User: The target is a SnoaL-like domain-containing protein from Pseudonocardiaceae.

Target sequence: MQTTVHRLYAALAAGDVPAAAAVLRPDAVLHVPGTHPLAGEHAGIPAILEFLSATRARSDAGERIDVLDVLDGRDHVAVYCRVRAERGPATLDNPTVHLLRLEDDRVAEIWFHNREQAPVDAFWSGR

Starting nanobody, numbered sequentially: QVQLQESGGGLVQAGGSLRLSCAKSGRTFSIILMGWFRQAPGKEREFVAAILWGSGSTNYADSVKGRFTILRDKGMNTAYLQMNSLEPEDTAVYYCAALVYDESEDDNEYFWGQGTQVTVSS

Predicted complex (target, then binder):
Amino acid sequence: MQTTVHRLYAALAAGDVPAAAAVLRPDAVLHVPGTHPLAGEHAGIPAILEFLSATRARSDAGERIDVLDVLDGRDHVAVYCRVRAERGPATLDNPTVHLLRLEDDRVAEIWFHNREQAPVDAFWSGR
Amino acid sequence: QVQLQESGGGLVQAGGSLRLSCAKSGRTFSIILMGWFRQAPGKEREFVAAILWGSGSTNYADSVKGRFTILRDKGMNTAYLQMNSLEPEDTAVYYCAALVYDESEDDNEYFWGQGTQVTVSS
Repeated sequence: MQTTVHRLYAALAAGDVPAAAAVLRPDAVLHVPGTHPLAGEHAGIPAILEFLSATRARSDAGERIDVLDVLDGRDHVAVYCRVRAERGPATLDNPTVHLLRLEDDRVAEIWFHNREQAPVDAFWSGR
Repeated sequence: QVQLQESGGGLVQAGGSLRLSCAKSGRTFSIILMGWFRQAPGKEREFVAAILWGSGSTNYADSVKGRFTILRDKGMNTAYLQMNSLEPEDTAVYYCAALVYDESEDDNEYFWGQGTQVTVSS
């Protein structure tokens, strides 16, 4: 559990898209809340990787995730973190919980539970 | 079985350019992405660049942004890494990797090439 989640967030921090993909189940689903263009259900590895690519295309350097705590449950892991991004003078600083459901030591589902959704919507909807 | 054949490595002076290629052959699986990693002596292998096979979207390590370009030729099942403005710190063995989807097993598999040496002299 901890090792798989650790590998995912280390891969994301390094921008190592192949390593991030390696810890996902083939049928993994990412659920992104909100009303911005990147919101919605991203089903399967190709769609999840396109979501990551879209965050990089809509920001200066993609998202940076500061992991604050990892709360390990039976089938789920909650990652308490801060997600930051910039686009010129526009900034995102999002306290959030990423809820991960694990299956066979791989990530099967991901939900983002943002503390405040409006700033997230504003950032990803902006130019 | 999937096989990855790398080529294009060699010795080049600082400031120079090289182009690596990696051709996938063997069993017919859907390619999800292809990418390049490198490992210098005494260091851990590090990510260099990746390209999503369907869309062509690219991702790069910070250390190579602006200098390296990854490209694909879907018809030839081949990825290329154009390396410009090479520095001595780029000296490493470069490994190609492919993530493929095996529909018959309903699973993803990684395959790695054997590596090609890139040496950048001062």

Advisor: All structures and outcomes here are computed by a model, not measured.

User: What is the net effect on binding of Ser55→Asn in the nanobody's CDR2?

Advisor: A predicted loss. Like serine, asparagine hydrogen-bonds to the target's Glu50, and it adds some packing there, but the binder's Ser57 loses its own bond to that glutamate. The longer side chain may disturb this shared grip.

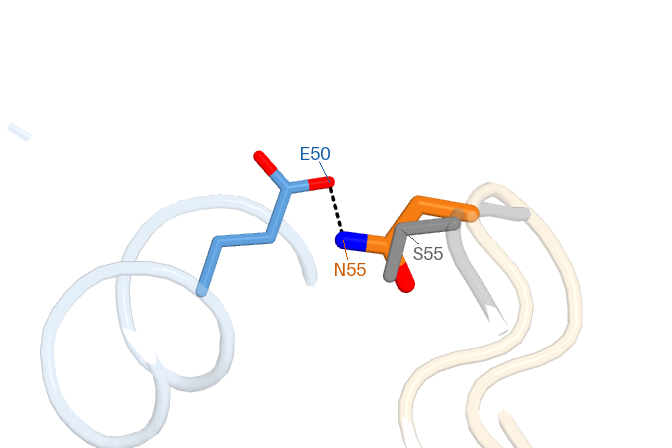
Ser55→Asn beside target Glu50, with the old side chain gray, the new one orange and target residues blue. Dashes in these pictures mark polar contacts in a single prediction; the discussion ignores those that don't recur across predictions.

User: Would Leu99→Pro in CDR3 leave binding unaffected?

Advisor: No, predicted binding drops. Leucine grazes target Ala21, proline makes no stable contact, and the salt bridge from binder Asp107 to target Arg106 disappears. Proline's constrained backbone may reshape the loop.

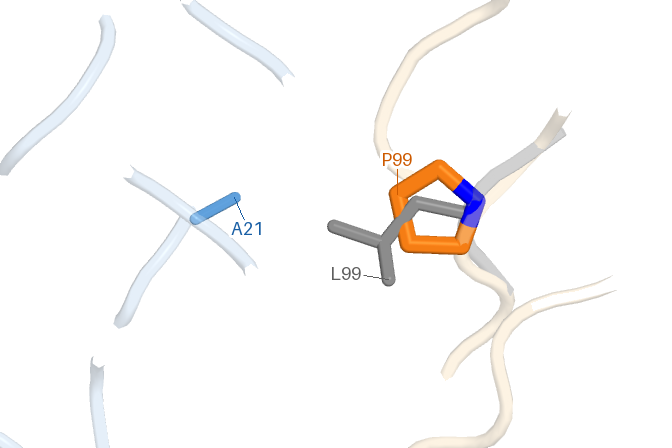
Leu99→Pro near target Ala21.

User: Does the Tyr110→Leu variant, also in CDR3, bind more tightly than the current lead?

Advisor: No, about as tightly in the model. Tyrosine packs against target Pro18 and Ala22 and hydrogen-bonds to the Pro18 backbone, whereas leucine only brushes Pro18. Binder Asn59 also loses its bond to the target's Gly15 backbone, but a new salt bridge from binder Asp106 to target Arg25 may compensate. Tyrosine stays.

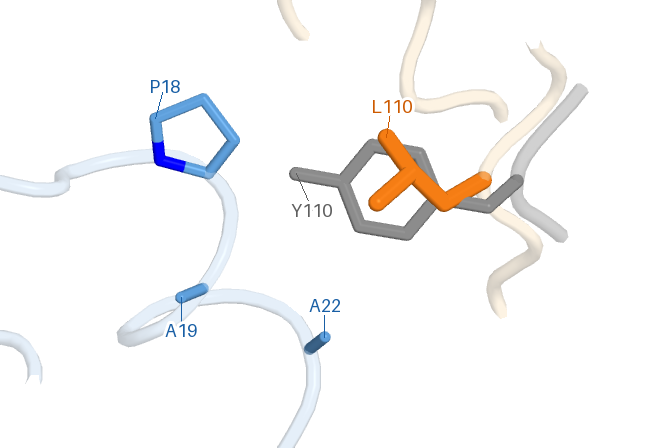
Tyr110→Leu with target Pro18, Ala19 and Ala22.

User: Does Ser57→Asp in CDR2 help or hurt?

Advisor: It hurts predicted binding badly. Serine hydrogen-bonds to Glu50 and Ser53 on a target helix, while the variant cannot be placed reliably. Aspartate probably fails by putting a negative charge next to the glutamate.

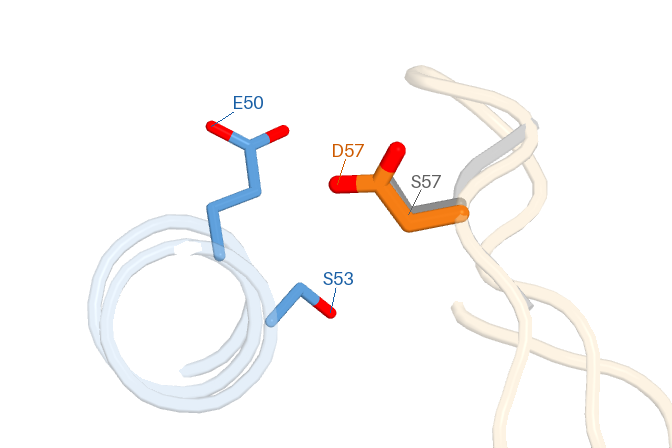
Ser57→Asp with target Glu50 and Ser53.

User: Give me a call on Ser55→Tyr: keep, cut, or indifferent?

Advisor: Indifferent; predicted binding is flat, so serine stays. The hydrogen bond to target Glu50 gives way to ring packing against Pro46, Ala47 and Glu50, apparently an even trade.

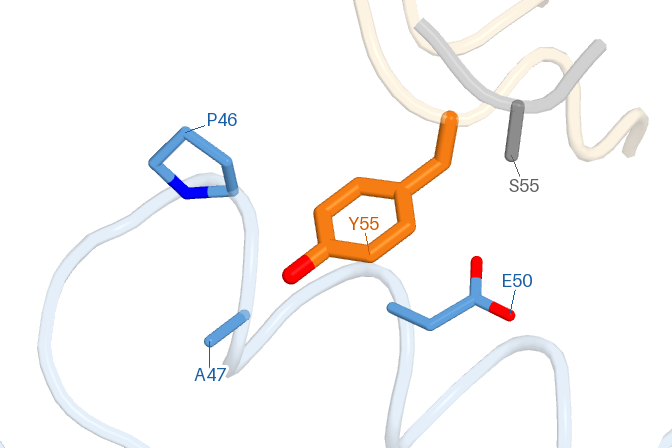
Ser55→Tyr with target Pro46, Ala47 and Glu50.

User: What is the net effect of Leu52→Tyr in CDR2?

Advisor: A large predicted loss. Leucine rests against target Leu49 and Glu50, and with tyrosine the model finds no convincing complex. The ring may be too bulky to fit against this helix.

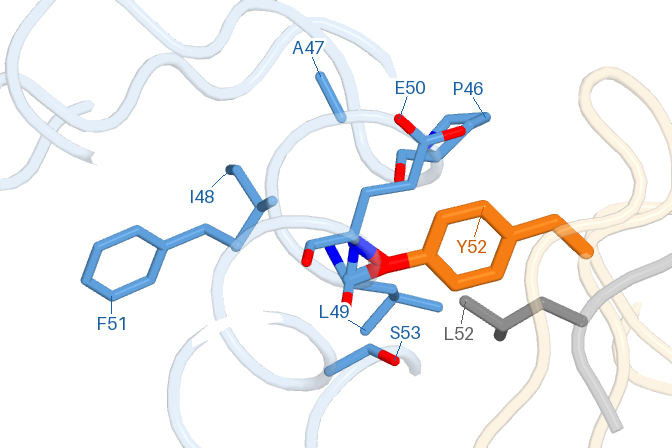
Leu52→Tyr beside the target stretch from Pro46 to Ser53.

User: Is it true that Ser55→Ile/Asn108→Met would leave binding unchanged?

Advisor: No, expected binding falls sharply. Ser55 bonds to target Glu50 and Asn108, in CDR3, packs against target Pro26, but the variant has no dependable binding mode. Both mutations make a polar site hydrophobic, and their effects cannot be separated.

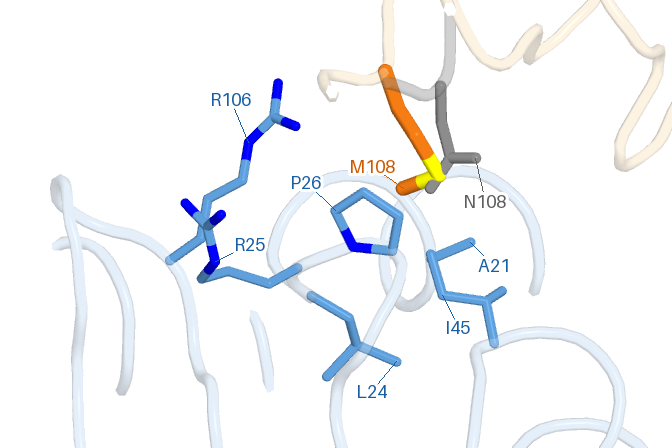
The Asn108→Met mutation, with target residues including Leu24, Pro26 and Arg106.

User: Does Ser55→Asp/Thr58→Leu bind more tightly than the current lead?

Advisor: No, far less tightly by prediction, and its placement is uncertain. Aspartate replaces a hydrogen-bond donor to target Glu50 with a like charge, which plausibly repels it. Thr58 only skims target Arg56, but its replacement could also contribute.

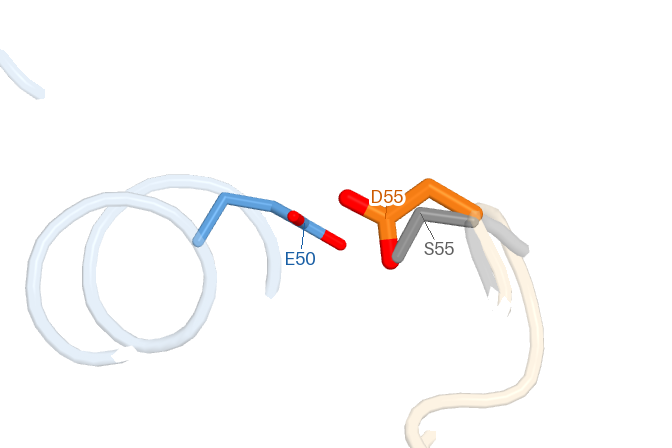
Ser55→Asp near target Glu50, with the variant laid onto the earlier design's pose.

User: Does Ser57→Thr/Asp106→Asn help or hurt?

Advisor: It helps predicted binding, and this becomes the current lead. Threonine keeps the hydrogen bond to target Glu50 but not the one to Ser53. In CDR3, Asp106 lightly touches target Pro26, and asparagine grazes Arg25 as well. Binder Leu99 now packs against target Ala21, while binder Asn59 loses its bond to the Gly15 backbone and its packing on Arg56. Neither mutation can be credited alone.

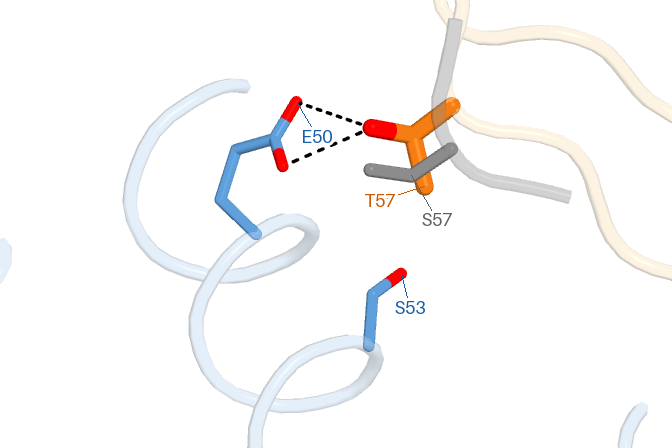
Ser57→Thr with target Glu50 and Ser53.

User: Keep, cut, or indifferent on Leu52→Ile?

Advisor: Indifferent; computed binding holds level, and leucine stays. Isoleucine covers the same target residues, Leu49 and Glu50, suggesting that either aliphatic side chain of this size fits.

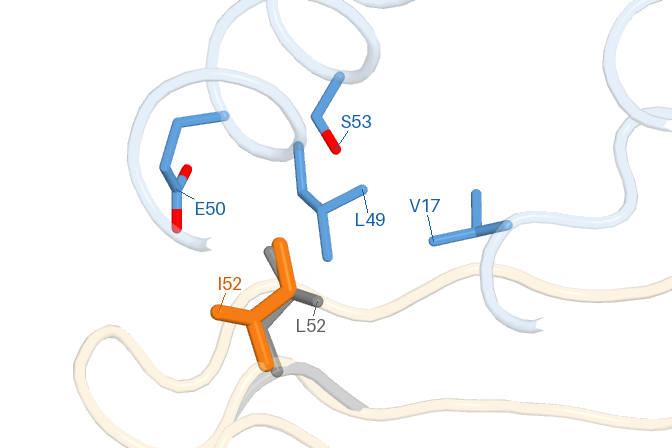
Leu52→Ile with target Val17, Leu49, Glu50 and Ser53.

User: What is the net effect of Ser55→Phe?

Advisor: A large loss in predicted binding. Serine's hydrogen bond to target Glu50 is gone, and phenylalanine hardly reaches that residue. Tyrosine was tolerated here, so bulk alone is an unlikely explanation. Its hydroxyl may matter, though the lead has also changed since that round.

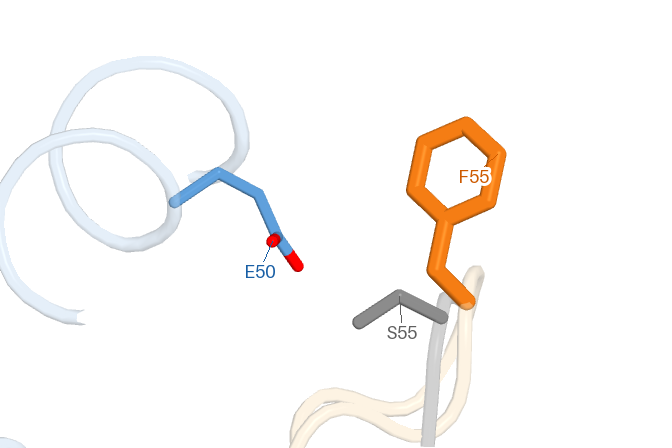
Ser55→Phe beside target Glu50.

User: Would Leu33→Lys in CDR1 leave binding unaffected?

Advisor: No, predicted binding plunges, with no trustworthy complex. Leu33 packs against target Pro18, as do binder Phe37, Phe47 and Ala50. Lysine would probably bury a charge in this hydrophobic cluster.

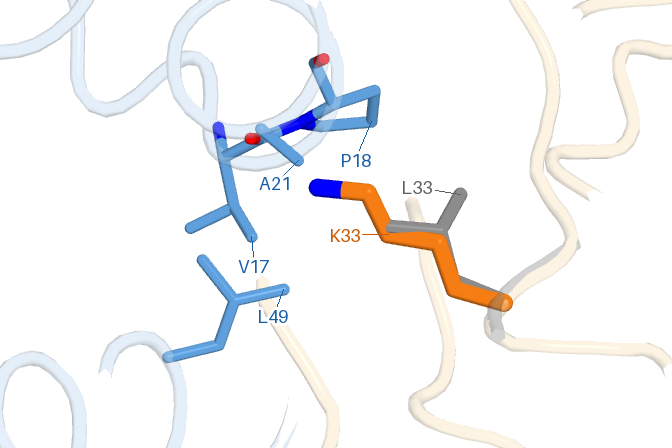
Leu33→Lys with target Val17, Pro18, Ala21 and Leu49, the variant laid onto the earlier design's pose.

User: Does the Asn108→Phe variant bind more tightly?

Advisor: No, much less tightly in the model. In the current lead, Asn108 hydrogen-bonds to the backbone of target Leu24 and packs against Pro26, while the variant has no well-defined position. A phenyl ring cannot make that bond and may crowd the target loop.

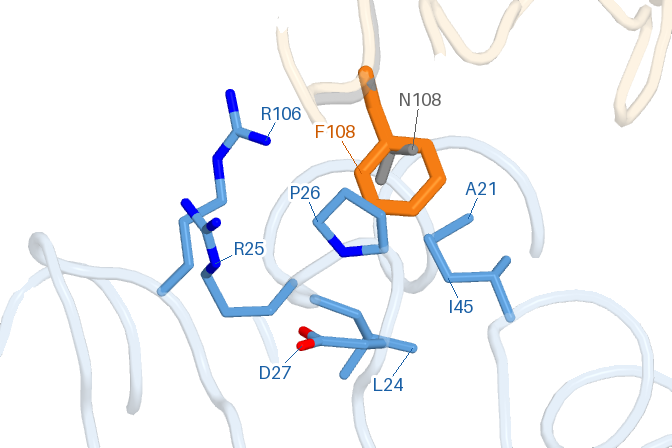
Asn108→Phe among target residues including Leu24, Pro26 and Arg106, the variant laid onto the earlier design's pose.

User: Does Leu33→Met/Ser55→Arg help or hurt?

Advisor: It hurts predicted binding greatly. The pair alters both the packing against target Pro18 and the hydrogen bond to Glu50, and no reliable complex emerges. Arginine could in principle pair with the glutamate, but nothing shows that here, and either mutation could be responsible.

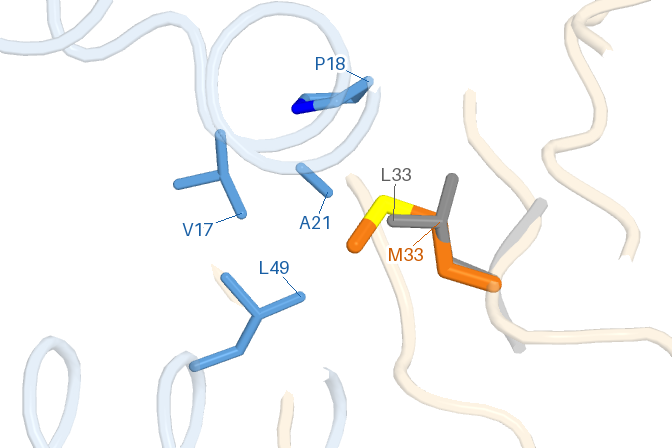
Leu33→Met with target Val17, Pro18, Ala21 and Leu49.

User: What is your call on Leu52→Glu?

Advisor: Cut; predicted binding is far worse, and the model cannot settle on an arrangement. Glutamate would put a charge against target Leu49 and next to Glu50, likely sacrificing leucine's hydrophobic packing and adding repulsion.

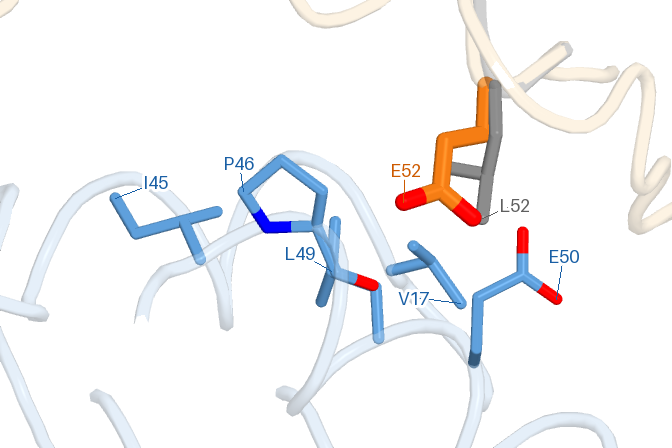
Leu52→Glu near target residues including Leu49 and Glu50, the variant laid onto the earlier design's pose.

User: What is the net effect of Tyr110→Leu on the current lead?

Advisor: A predicted gain, so it is carried forward. Tyrosine's bond to the target's Pro18 backbone and its packing against Pro18 and Ala22 vanish, and leucine makes no lasting contact, so the contacts do not explain the gain. The same mutation was neutral before Ser57→Thr/Asp106→Asn, which suggests that its effect depends on the surrounding sequence.

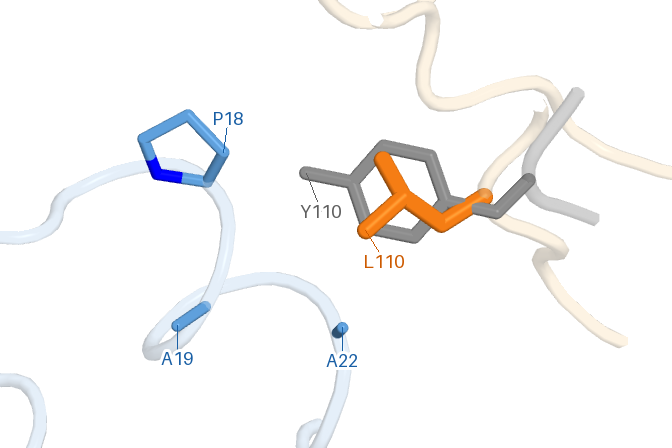
Tyr110→Leu with target Pro18, Ala19 and Ala22.

User: Is it true that Val100→Leu in CDR3 would leave binding unaffected?

Advisor: No, predicted binding rises substantially, making this the current lead. Neither valine nor leucine has a stable target contact, but the neighboring binder Leu99 gains packing against target Ile45. The effect is probably indirect, perhaps through the shape of CDR3.

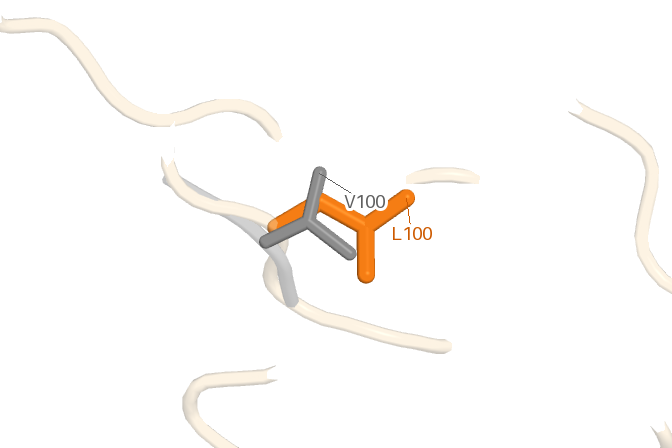
Val100→Leu, with no target residue close enough to be drawn.

User: Which design is best overall, and what does this target want from a binder?

Advisor: The best carries Ser57→Thr/Val100→Leu/Asp106→Asn/Tyr110→Leu. It is predicted to bind far better than the start, with a confidently modelled interface.

Final sequence: QVQLQESGGGLVQAGGSLRLSCAKSGRTFSIILMGWFRQAPGKEREFVAAILWGSGTTNYADSVKGRFTILRDKGMNTAYLQMNSLEPEDTAVYYCAALLYDESENDNELFWGQGTQVTVSS

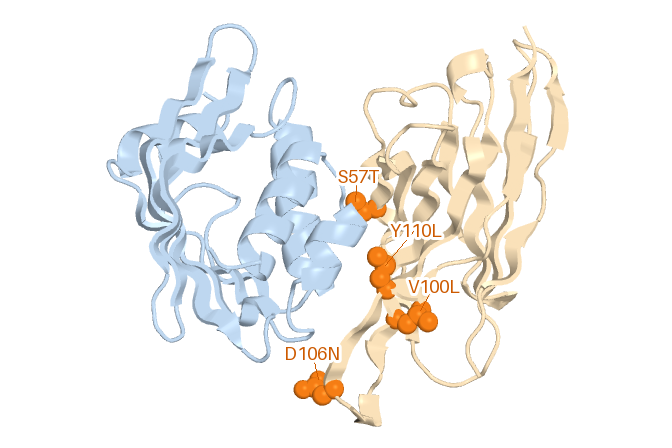
The final complex, with the target pale blue, the binder pale orange and side chains that differ from the start as orange spheres.

The predictions favor a hydrophobic center. Binder Leu33, Phe37, Phe47 and Ala50 surround target Pro18, and Leu99 covers target Ala21, Ala22 and Ile45. Binder position 52 suits leucine or isoleucine against target Leu49 and Glu50, while the small hydroxyl side chains of Ser55 and Thr57 hydrogen-bond to that glutamate.

In CDR3, the favored design has polar residues at the edge: Asp107 forms salt bridges with target Arg25 and Arg106, Asn108 bonds to the target's Leu24 backbone, and the backbone of Asn106 bonds to Arg25. Leucine is favored at binder position 100, which has no stable target contact, and in this background at 110, where it ends up against target Ala22.

The predictions argue against negative charge near target Glu50 and, in the binder, against lysine at 33, tyrosine at 52, asparagine or phenylalanine at 55, proline at 99 and phenylalanine at 108.